# Fitting a Minibinder to a Bacterial DNA Methyltransferase

How does a small protein cover a surface that is part oil and part charge? Our target, a bacterial methylated-DNA--protein-cysteine methyltransferase, poses that problem. It presents nonpolar side chains such as L21, I31 and F71 alongside acidic D16 and basic K101, R104 and K112, and burying a charge without a partner is costly.

Here is the target: MQVLKAPFGNLYIYADKDFLLAVSFRQIDAINAKVDDNHPILKQTTQQLDDYFSGNCRTFDLPLQPQGTQFQQQVWQQLQKIDYGTTANYGQVAAAIGNPKAVRAVGNANNKNPIVIVIPCHRVIGASGQLVGYGGGLPVKEWLLNHEQKYA

And here is our starting binder, 78 residues long: MTERERNEAQIVVLRAELARKERENAPAIAQLRAELAKRGLGPKDGAPGTPLEARLQARIDRYESEIIQLKIAIRVLQ

The two are predicted to dock like this:
Amino acid sequence: MQVLKAPFGNLYIYADKDFLLAVSFRQIDAINAKVDDNHPILKQTTQQLDDYFSGNCRTFDLPLQPQGTQFQQQVWQQLQKIDYGTTANYGQVAAAIGNPKAVRAVGNANNKNPIVIVIPCHRVIGASGQLVGYGGGLPVKEWLLNHEQKYA
Amino acid sequence: MTERERNEAQIVVLRAELARKERENAPAIAQLRAELAKRGLGPKDGAPGTPLEARLQARIDRYESEIIQLKIAIRVLQ
């Protein structure tokens, strides 16, 4: 595990030996993982996130393996196609995964993204531009969107 | 006891907990989803709708989060 201090609070980063598994706003209680300053994937992740918060990283190059259902993984893969400093709405994501009626389910999958920021669930907003939900709370979602606009 | 031996013992415990939670959570989630379906519920913008719908969805989310956290925990220890 690694802990990264972000402008809005701590991020908790979890990896196995081959993949990044989670970037979370809360520590995962089921894991009694120690901080590992020598883990290559945790080091890559913290470096790229530090660069992201400095405005010096617009794309992530990390080996991801988010845990979830097949539907959740389809949504999270589609989220990764939303470019830095842009947004999509929930209906557009639902249409892009071939299930245009699944707008609520997309919203739920978006809020369950285990690898926040790197998989850009904060870039999905309501059709009128409104912020609907976010696993880290709407103030964090707003911060991330404003941050990306500043450096776009 | 080595770190590997401790991790393997903890993985056995976590796998048993995961199996139990999957078995217990499935019918609870199904009941909550059936309750949401009865209330005629397509959100316009991915929102959960009414406050009741939000509470039912939050209960589903807690059940599903337990499963995902256990899966991540097992992977981290392997």

It has two helices joined by a loop, with most initial contacts on the second. Each trial is compared with the parent sequence, the best design so far. Every structure and outcome you will see is computed, from scoring modelled interfaces, and none is measured.

## The second helix and the neighboring loop

Trial 1 makes four substitutions in the second helix, E64R, I68L, I72W and R75P, and the predicted loss is large. In the parent, E64 pairs with the target's K112, I72 rests against its L21, I28 and Q67, and R75 forms a salt bridge with its D16. The variant cannot be placed reliably, so we have no new contacts to read. Charge reversal, added bulk and a helix-breaking proline are all plausible causes.

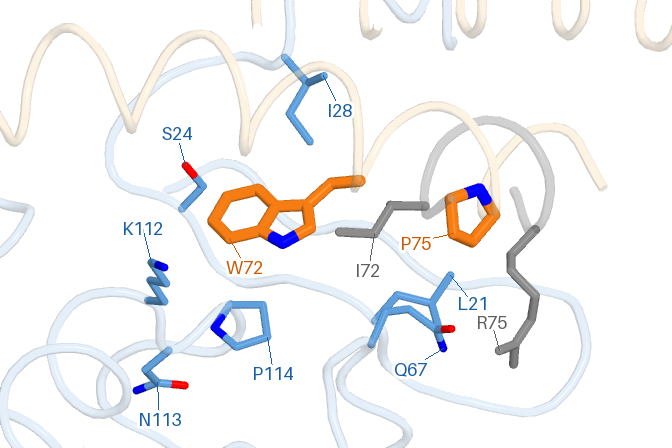
I72W and R75P near the target's L21, I28 and Q67, with old side chains in gray, new ones in orange and target residues in blue. Only one of the repeated predictions is pictured each time, with dashes for its possible hydrogen bonds; the text goes by what most predictions agree on, which may be fewer bonds.

Trial 2, I68L with R75K, ranks level with the parent, which we keep. Leucine sits more closely against the target's Q67 than isoleucine does. Lysine preserves the salt bridge to the target's D16 and the hydrogen bond to its Q65, losing the one to Q67. A long, positive side chain seems able to do most of arginine's job.

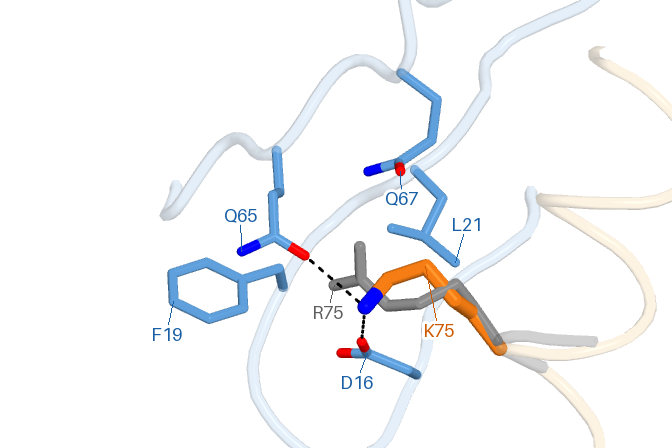
R75K with the target's D16, F19, L21, Q65 and Q67.

In trial 3, A73Y is computed to be favorable and gives us a new parent. Alanine touches the target's A30 and I31. Tyrosine keeps both, reaches on to N32 and hydrogen-bonds to its backbone. That reach may explain the gain, which comes even though binder E64 loses its salt bridge to the target's K112.

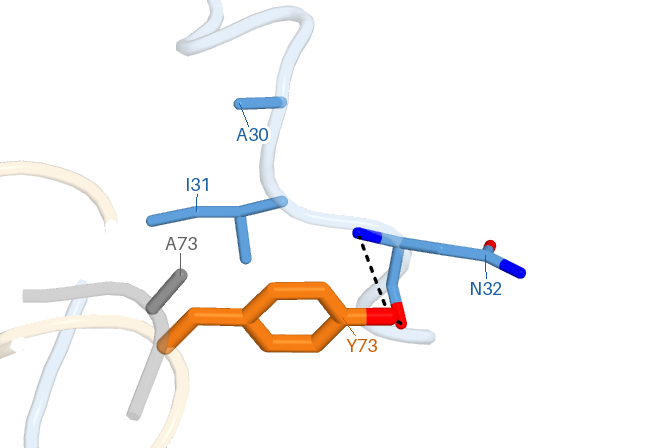
A73Y beside the target's A30, I31 and N32.

Trial 4 puts K44Y in the loop, and it scores below the parent. Lysine only grazes the target's V103, whereas tyrosine lies against its F71, A102 and A105. An aromatic ring on a nonpolar patch looks attractive, so the contacts do not explain this loss.

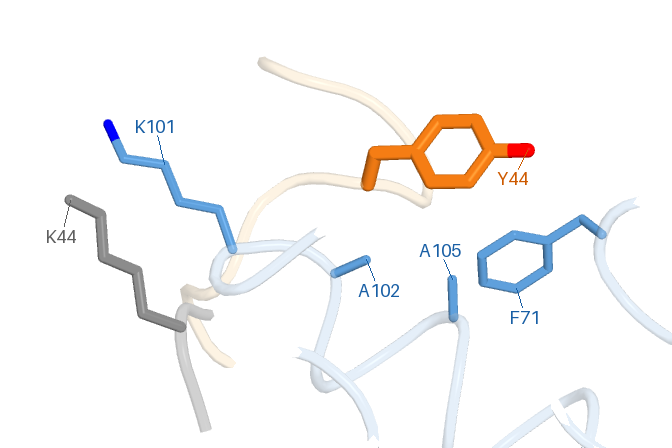
K44Y near the target's F71, K101, A102 and A105, with the old binder laid onto the new pose.

Trial 5 combines Q57Y and Y73I in the second helix and ranks far lower. Residue 57 moves from the target's N108 to a hydrogen bond with its R104. Isoleucine at 73 retains only the target's I31, and binder I72 loses touch with the target's L21 and I31. Poorer packing at this end of the helix may be responsible, though we cannot separate the substitutions.

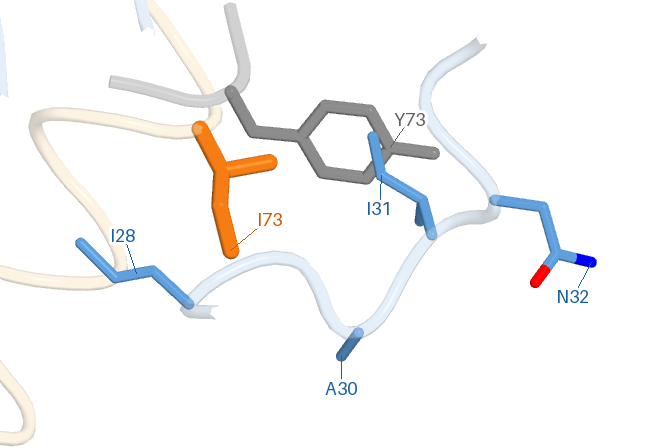
Y73I with the target's I28, A30, I31 and N32.

Trial 6, E35L with Y73A, is superior by the score and becomes the parent. Residue 35, in the first helix, has no lasting hold on the target as glutamate or leucine, and the restored alanine touches only the target's I31. But the pose shifts: binder Q10 now hydrogen-bonds to the backbone of the target's A30, and binder K44 settles against its F71 and A105. Since alanine alone ranks below tyrosine in trial 3, I infer that L35 contributes indirectly, perhaps through the binder's own packing.

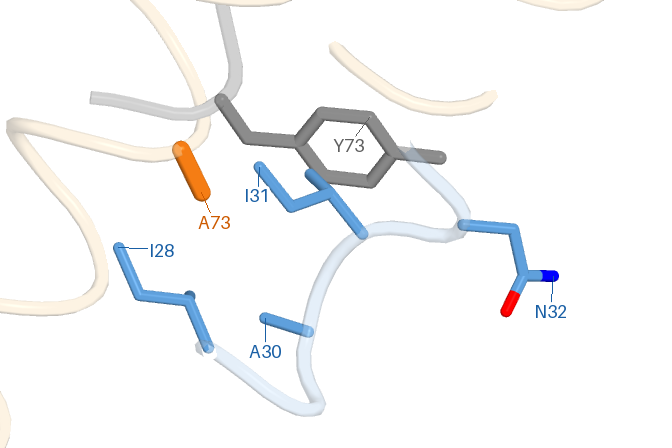
Y73A with the target's I28, A30, I31 and N32.

## The helix tip and the charged contacts

Trial 7 brings L14M in the first helix, P48I in the loop, and R75Q and L77D near the tip of the second helix, for a large predicted loss. Residue 14 stays peripheral, while I48 largely gives up proline's contact with the target's R104. Q75 trades the salt bridge with the target's D16 for a neutral hydrogen bond, and D77 abandons leucine's contact with its I31. Both charge pairing and nonpolar packing suffer, and either could matter.

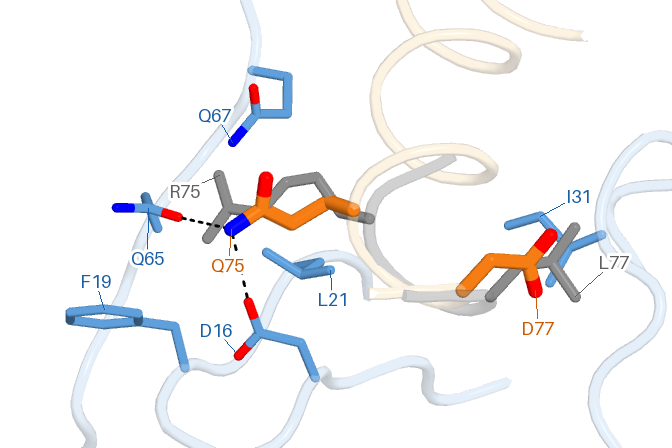
R75Q and L77D with the target's D16, L21, I31, Q65 and Q67.

With A73S, trial 8 scores about the same, and the parent stays. Serine touches the target's I31 just as alanine does, and its hydroxyl finds no partner. A small polar group appears tolerable here.

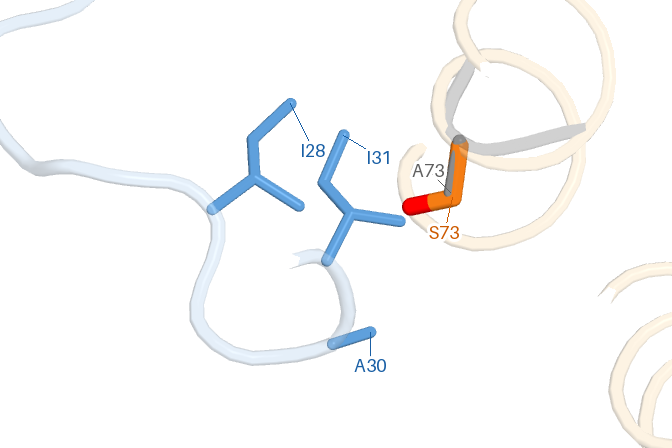
A73S beside the target's I28, A30 and I31.

Trial 9 pairs D45K with R75Q and is computed to be unfavorable. In the loop, an aspartate lying against the target's K101 becomes a lysine, bringing like charges together. Q75 again hydrogen-bonds to the target's D16 without the salt bridge. Both substitutions worsen the charge match, so neither can take the blame alone.

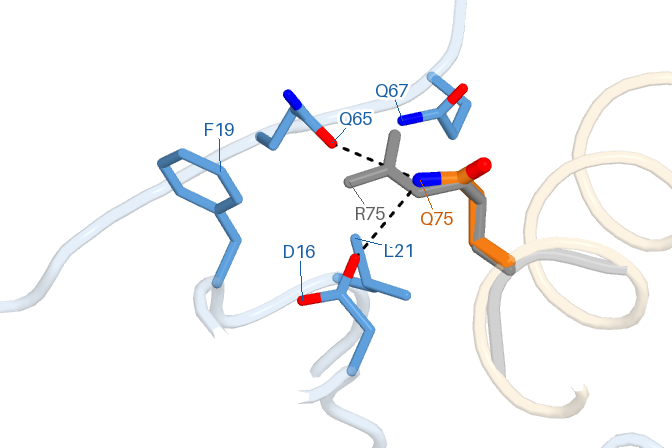
R75Q with the target's D16, F19, L21, Q65 and Q67.

A47D, in trial 10, leaves the ranking essentially unchanged and is not kept. You might expect an acid to engage the target's R104, but this loop aspartate only brushes it, as alanine does. Being near an opposite charge does not guarantee a salt bridge.

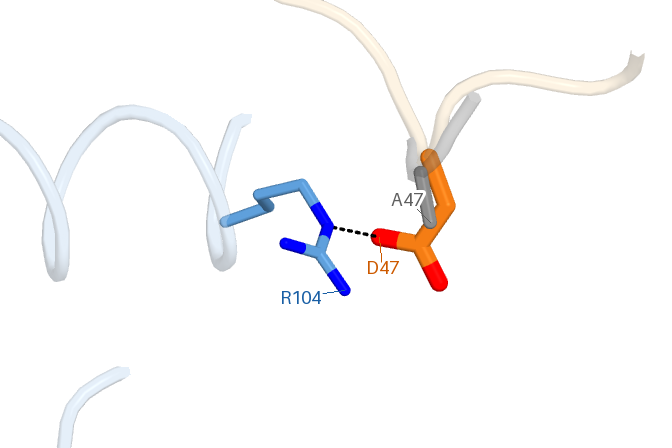
A47D near the target's R104.

Trial 11 tests K44Y and D45W in the loop with D61Y and S65E in the second helix, and it is inferior by the score. Y44 and W45 meet the same target residues as before, F71 and A105 for one and K101 for the other. Y61 still touches the target's N108, but loses aspartate's hydrogen bond to it and the salt bridge to K112. E65 moves against that lysine without pairing with it. Removing two acids from a basic surface may outweigh the added bulk.

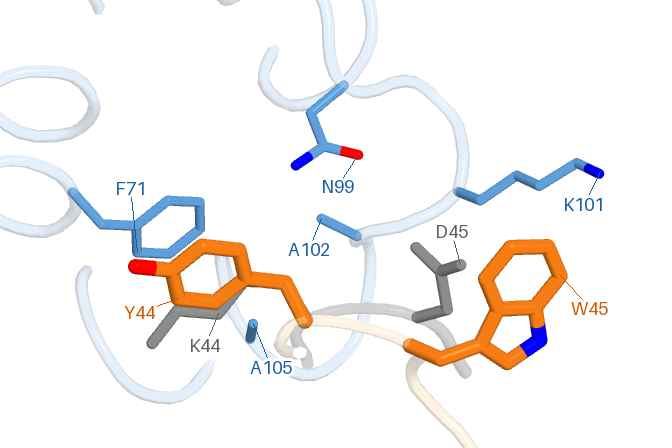
K44Y and D45W with the target's F71, N99, K101, A102 and A105.

Trial 12, Q78A, is computed to be neutral, so we keep the parent. Neither side chain at the binder's terminus holds on to the target. The salt bridge from binder D61 to the target's K112 also drops out, which cautions us against leaning heavily on that one contact.

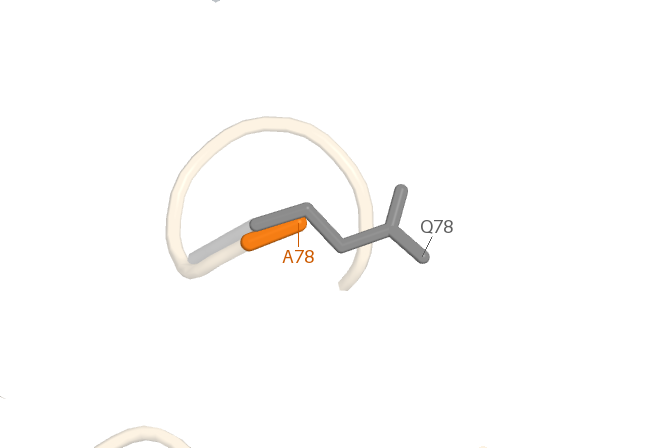
Q78A, with no target residue close enough to be drawn.

In trial 13, Q69E brings no clear predicted gain or loss, and again the parent stands. Glutamine on the second helix skims the target's I28, while glutamate forms a salt bridge with its R26. Meanwhile, binder D61 loses its bridge to the target's K112, and binder R75 its hydrogen bond to the target's Q67. These changes may cancel out.

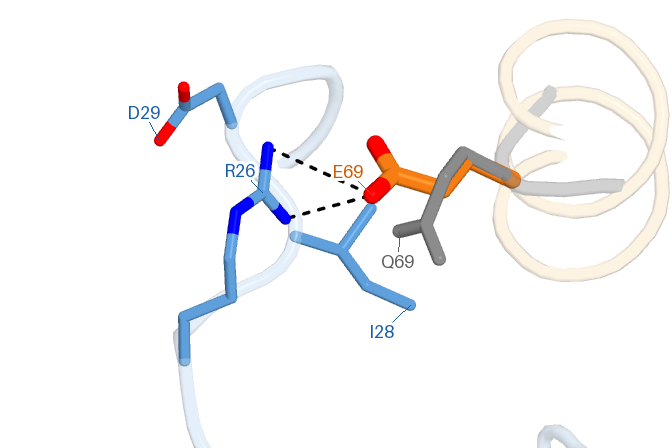
Q69E with the target's R26, I28 and D29.

Trial 14, Q57H with E64R, scores far below the parent. H57 lets go of the target's R104. E64 hydrogen-bonds to the target's Q72 and lies against its K112, but arginine does neither and merely skims T69. Binder I68 also comes away from the target's W76 and K112. A positive charge beside that lysine may dislodge the middle of the helix, though H57 could share the cost.

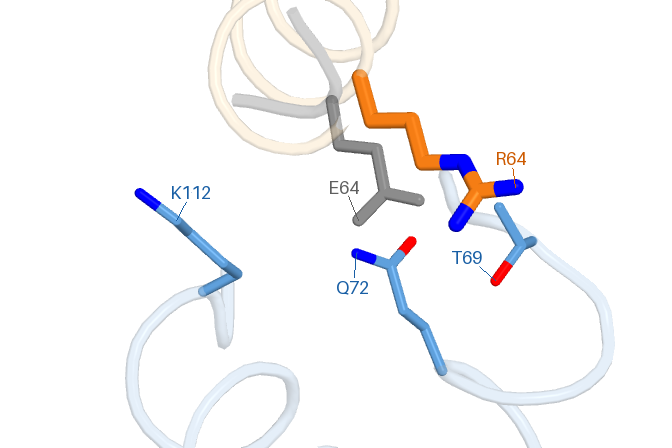
E64R with the target's T69, Q72 and K112.

## The loop and the first helix

Trial 15 introduces A28V and L32F in the first helix with K44Y and A47Y in the loop, and it ranks higher, becoming the parent. V28, like the alanine it replaces, stays off the target. Y44 takes over lysine's contacts with the target's F71 and A105. What is new is that F32 and Y47 both lie against the target's R104, where leucine has no stable contact and alanine only a glancing one. Aromatic faces suit arginine's flat, charged group. That is a plausible source of the gain, especially as K44Y alone loses in an earlier parent, but no substitution is isolated here.

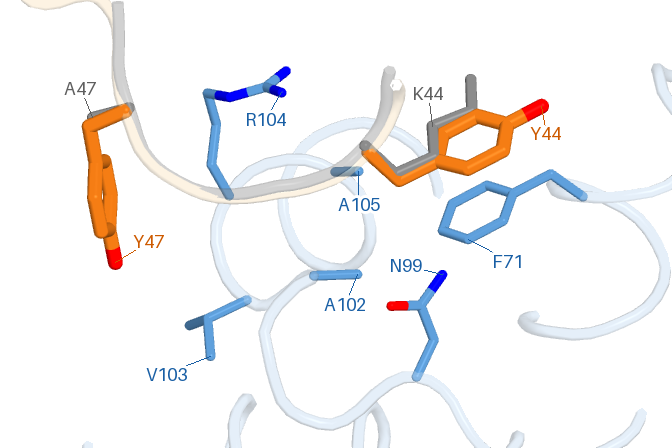
K44Y and A47Y with the target's F71, A102, V103, R104 and A105.

Trial 16 makes Y44D and Y47D, and the result is a predicted loss. D44 leaves the target's F71 and touches its A102 and A105, placing a charge on nonpolar surface. D47 hardly reaches the target's R104. Acids seem poor replacements for this pair of rings, even near an arginine.

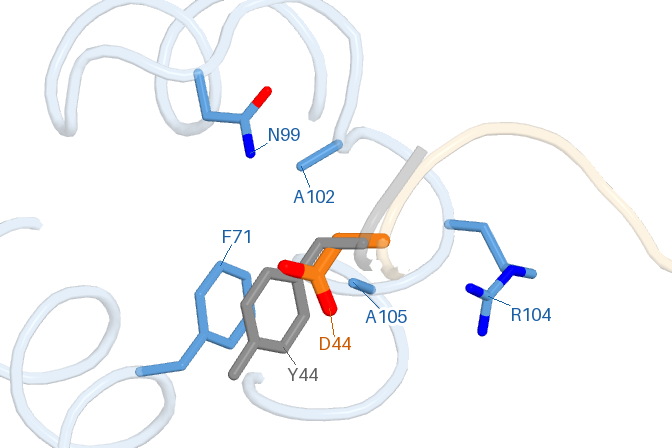
Y44D with the target's F71, N99, A102, R104 and A105.

Trial 17, Y44H with I68V, ranks lower than the parent. Histidine preserves the contacts with the target's F71 and A105. The shorter valine leaves the target's W76 and K112 for its Q67, and binder F32 and E64 lose their contacts too. The visible damage points toward position 68, although histidine may contribute.

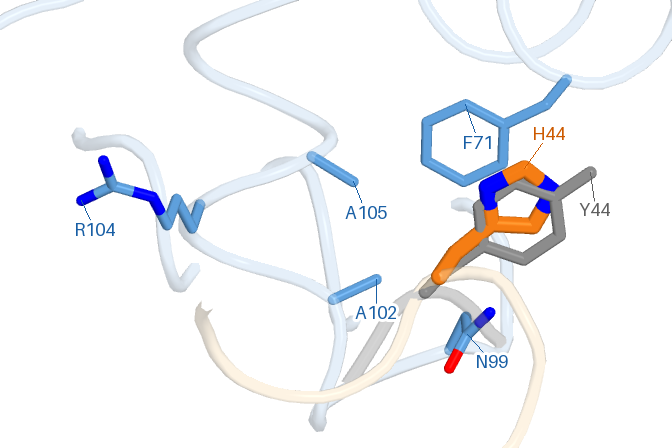
Y44H with the target's F71, N99, A102, R104 and A105.

Trial 18 combines L14K, F32L and L36E in the first helix with A73L in the second, and is computed to be unfavorable. K14 and E36 give up the leucines' faint contacts with the target, and L32 loses the ring's contact with its R104. L73 moves from the target's I31 to its I28 and D29, while binder Q10 loses its hydrogen bond to the target's A30 backbone. The first helix appears to loosen its hold, though we cannot assign the cause.

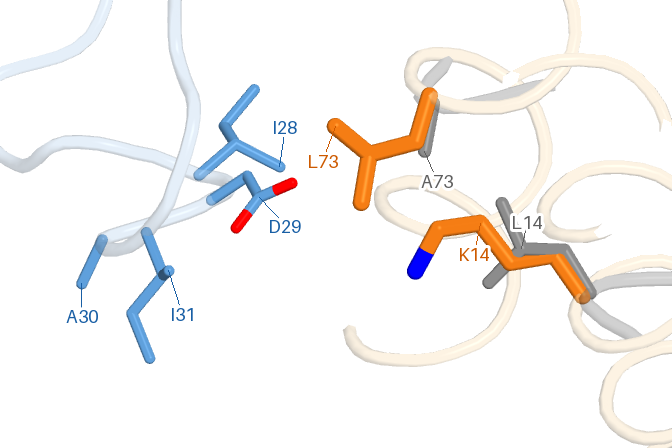
A73L and L14K near the target's I28, D29, A30 and I31.

## What this target asks of a binder

The best design overall comes from trial 15. It carries A28V, L32F, E35L, K44Y and A47Y, ranks far above the start, and has a confidently predicted interface.

Its sequence is: MTERERNEAQIVVLRAELARKERENAPVIAQFRALLAKRGLGPYDGYPGTPLEARLQARIDRYESEIIQLKIAIRVLQ

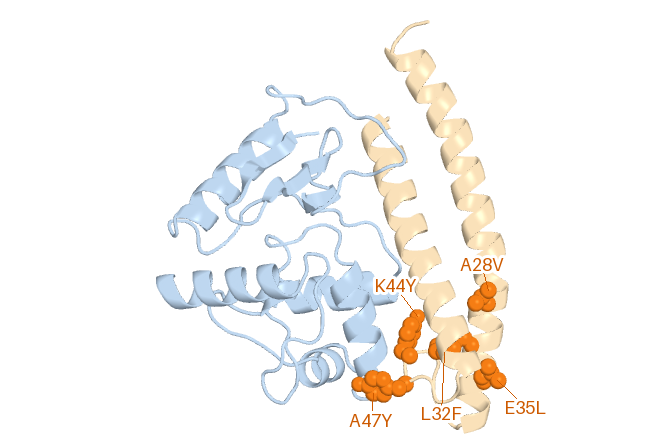
The whole final complex, with the target in pale blue, the binder in pale orange and side chains that differ from the start as orange spheres.

Around the target's R104, the predictions favor aromatic rings at binder positions 32 and 47, joined by P48, Q57 and a backbone hydrogen bond from G46. Binder Y44 covers the target's F71 and A105, though tyrosine there belongs to a gain only alongside other substitutions. Leucine at 35 seems to help from outside the interface.

Near the target's K101 and K112, the favored designs keep acids at binder positions 45, 61 and 64, with I68 against the target's W76. Farther along, binder I72, V76 and L77 supply nonpolar contact with the target's Y14, A22, I28 and I31, and binder Q10 holds the backbone of its A30. Position 75 is best left positive, as arginine or lysine, facing the target's D16. Position 73 depends on context, but alanine or serine suffices in the later pose.

The predictions argue against positive charges beside the target's lysines, acids on its nonpolar patches, proline in the contact helix and a neutral residue at 75. Those warnings come from combined substitutions, so take them as inferences. And judge each new contact by what happens across the whole interface, because an added ring or salt bridge need not bring a predicted gain.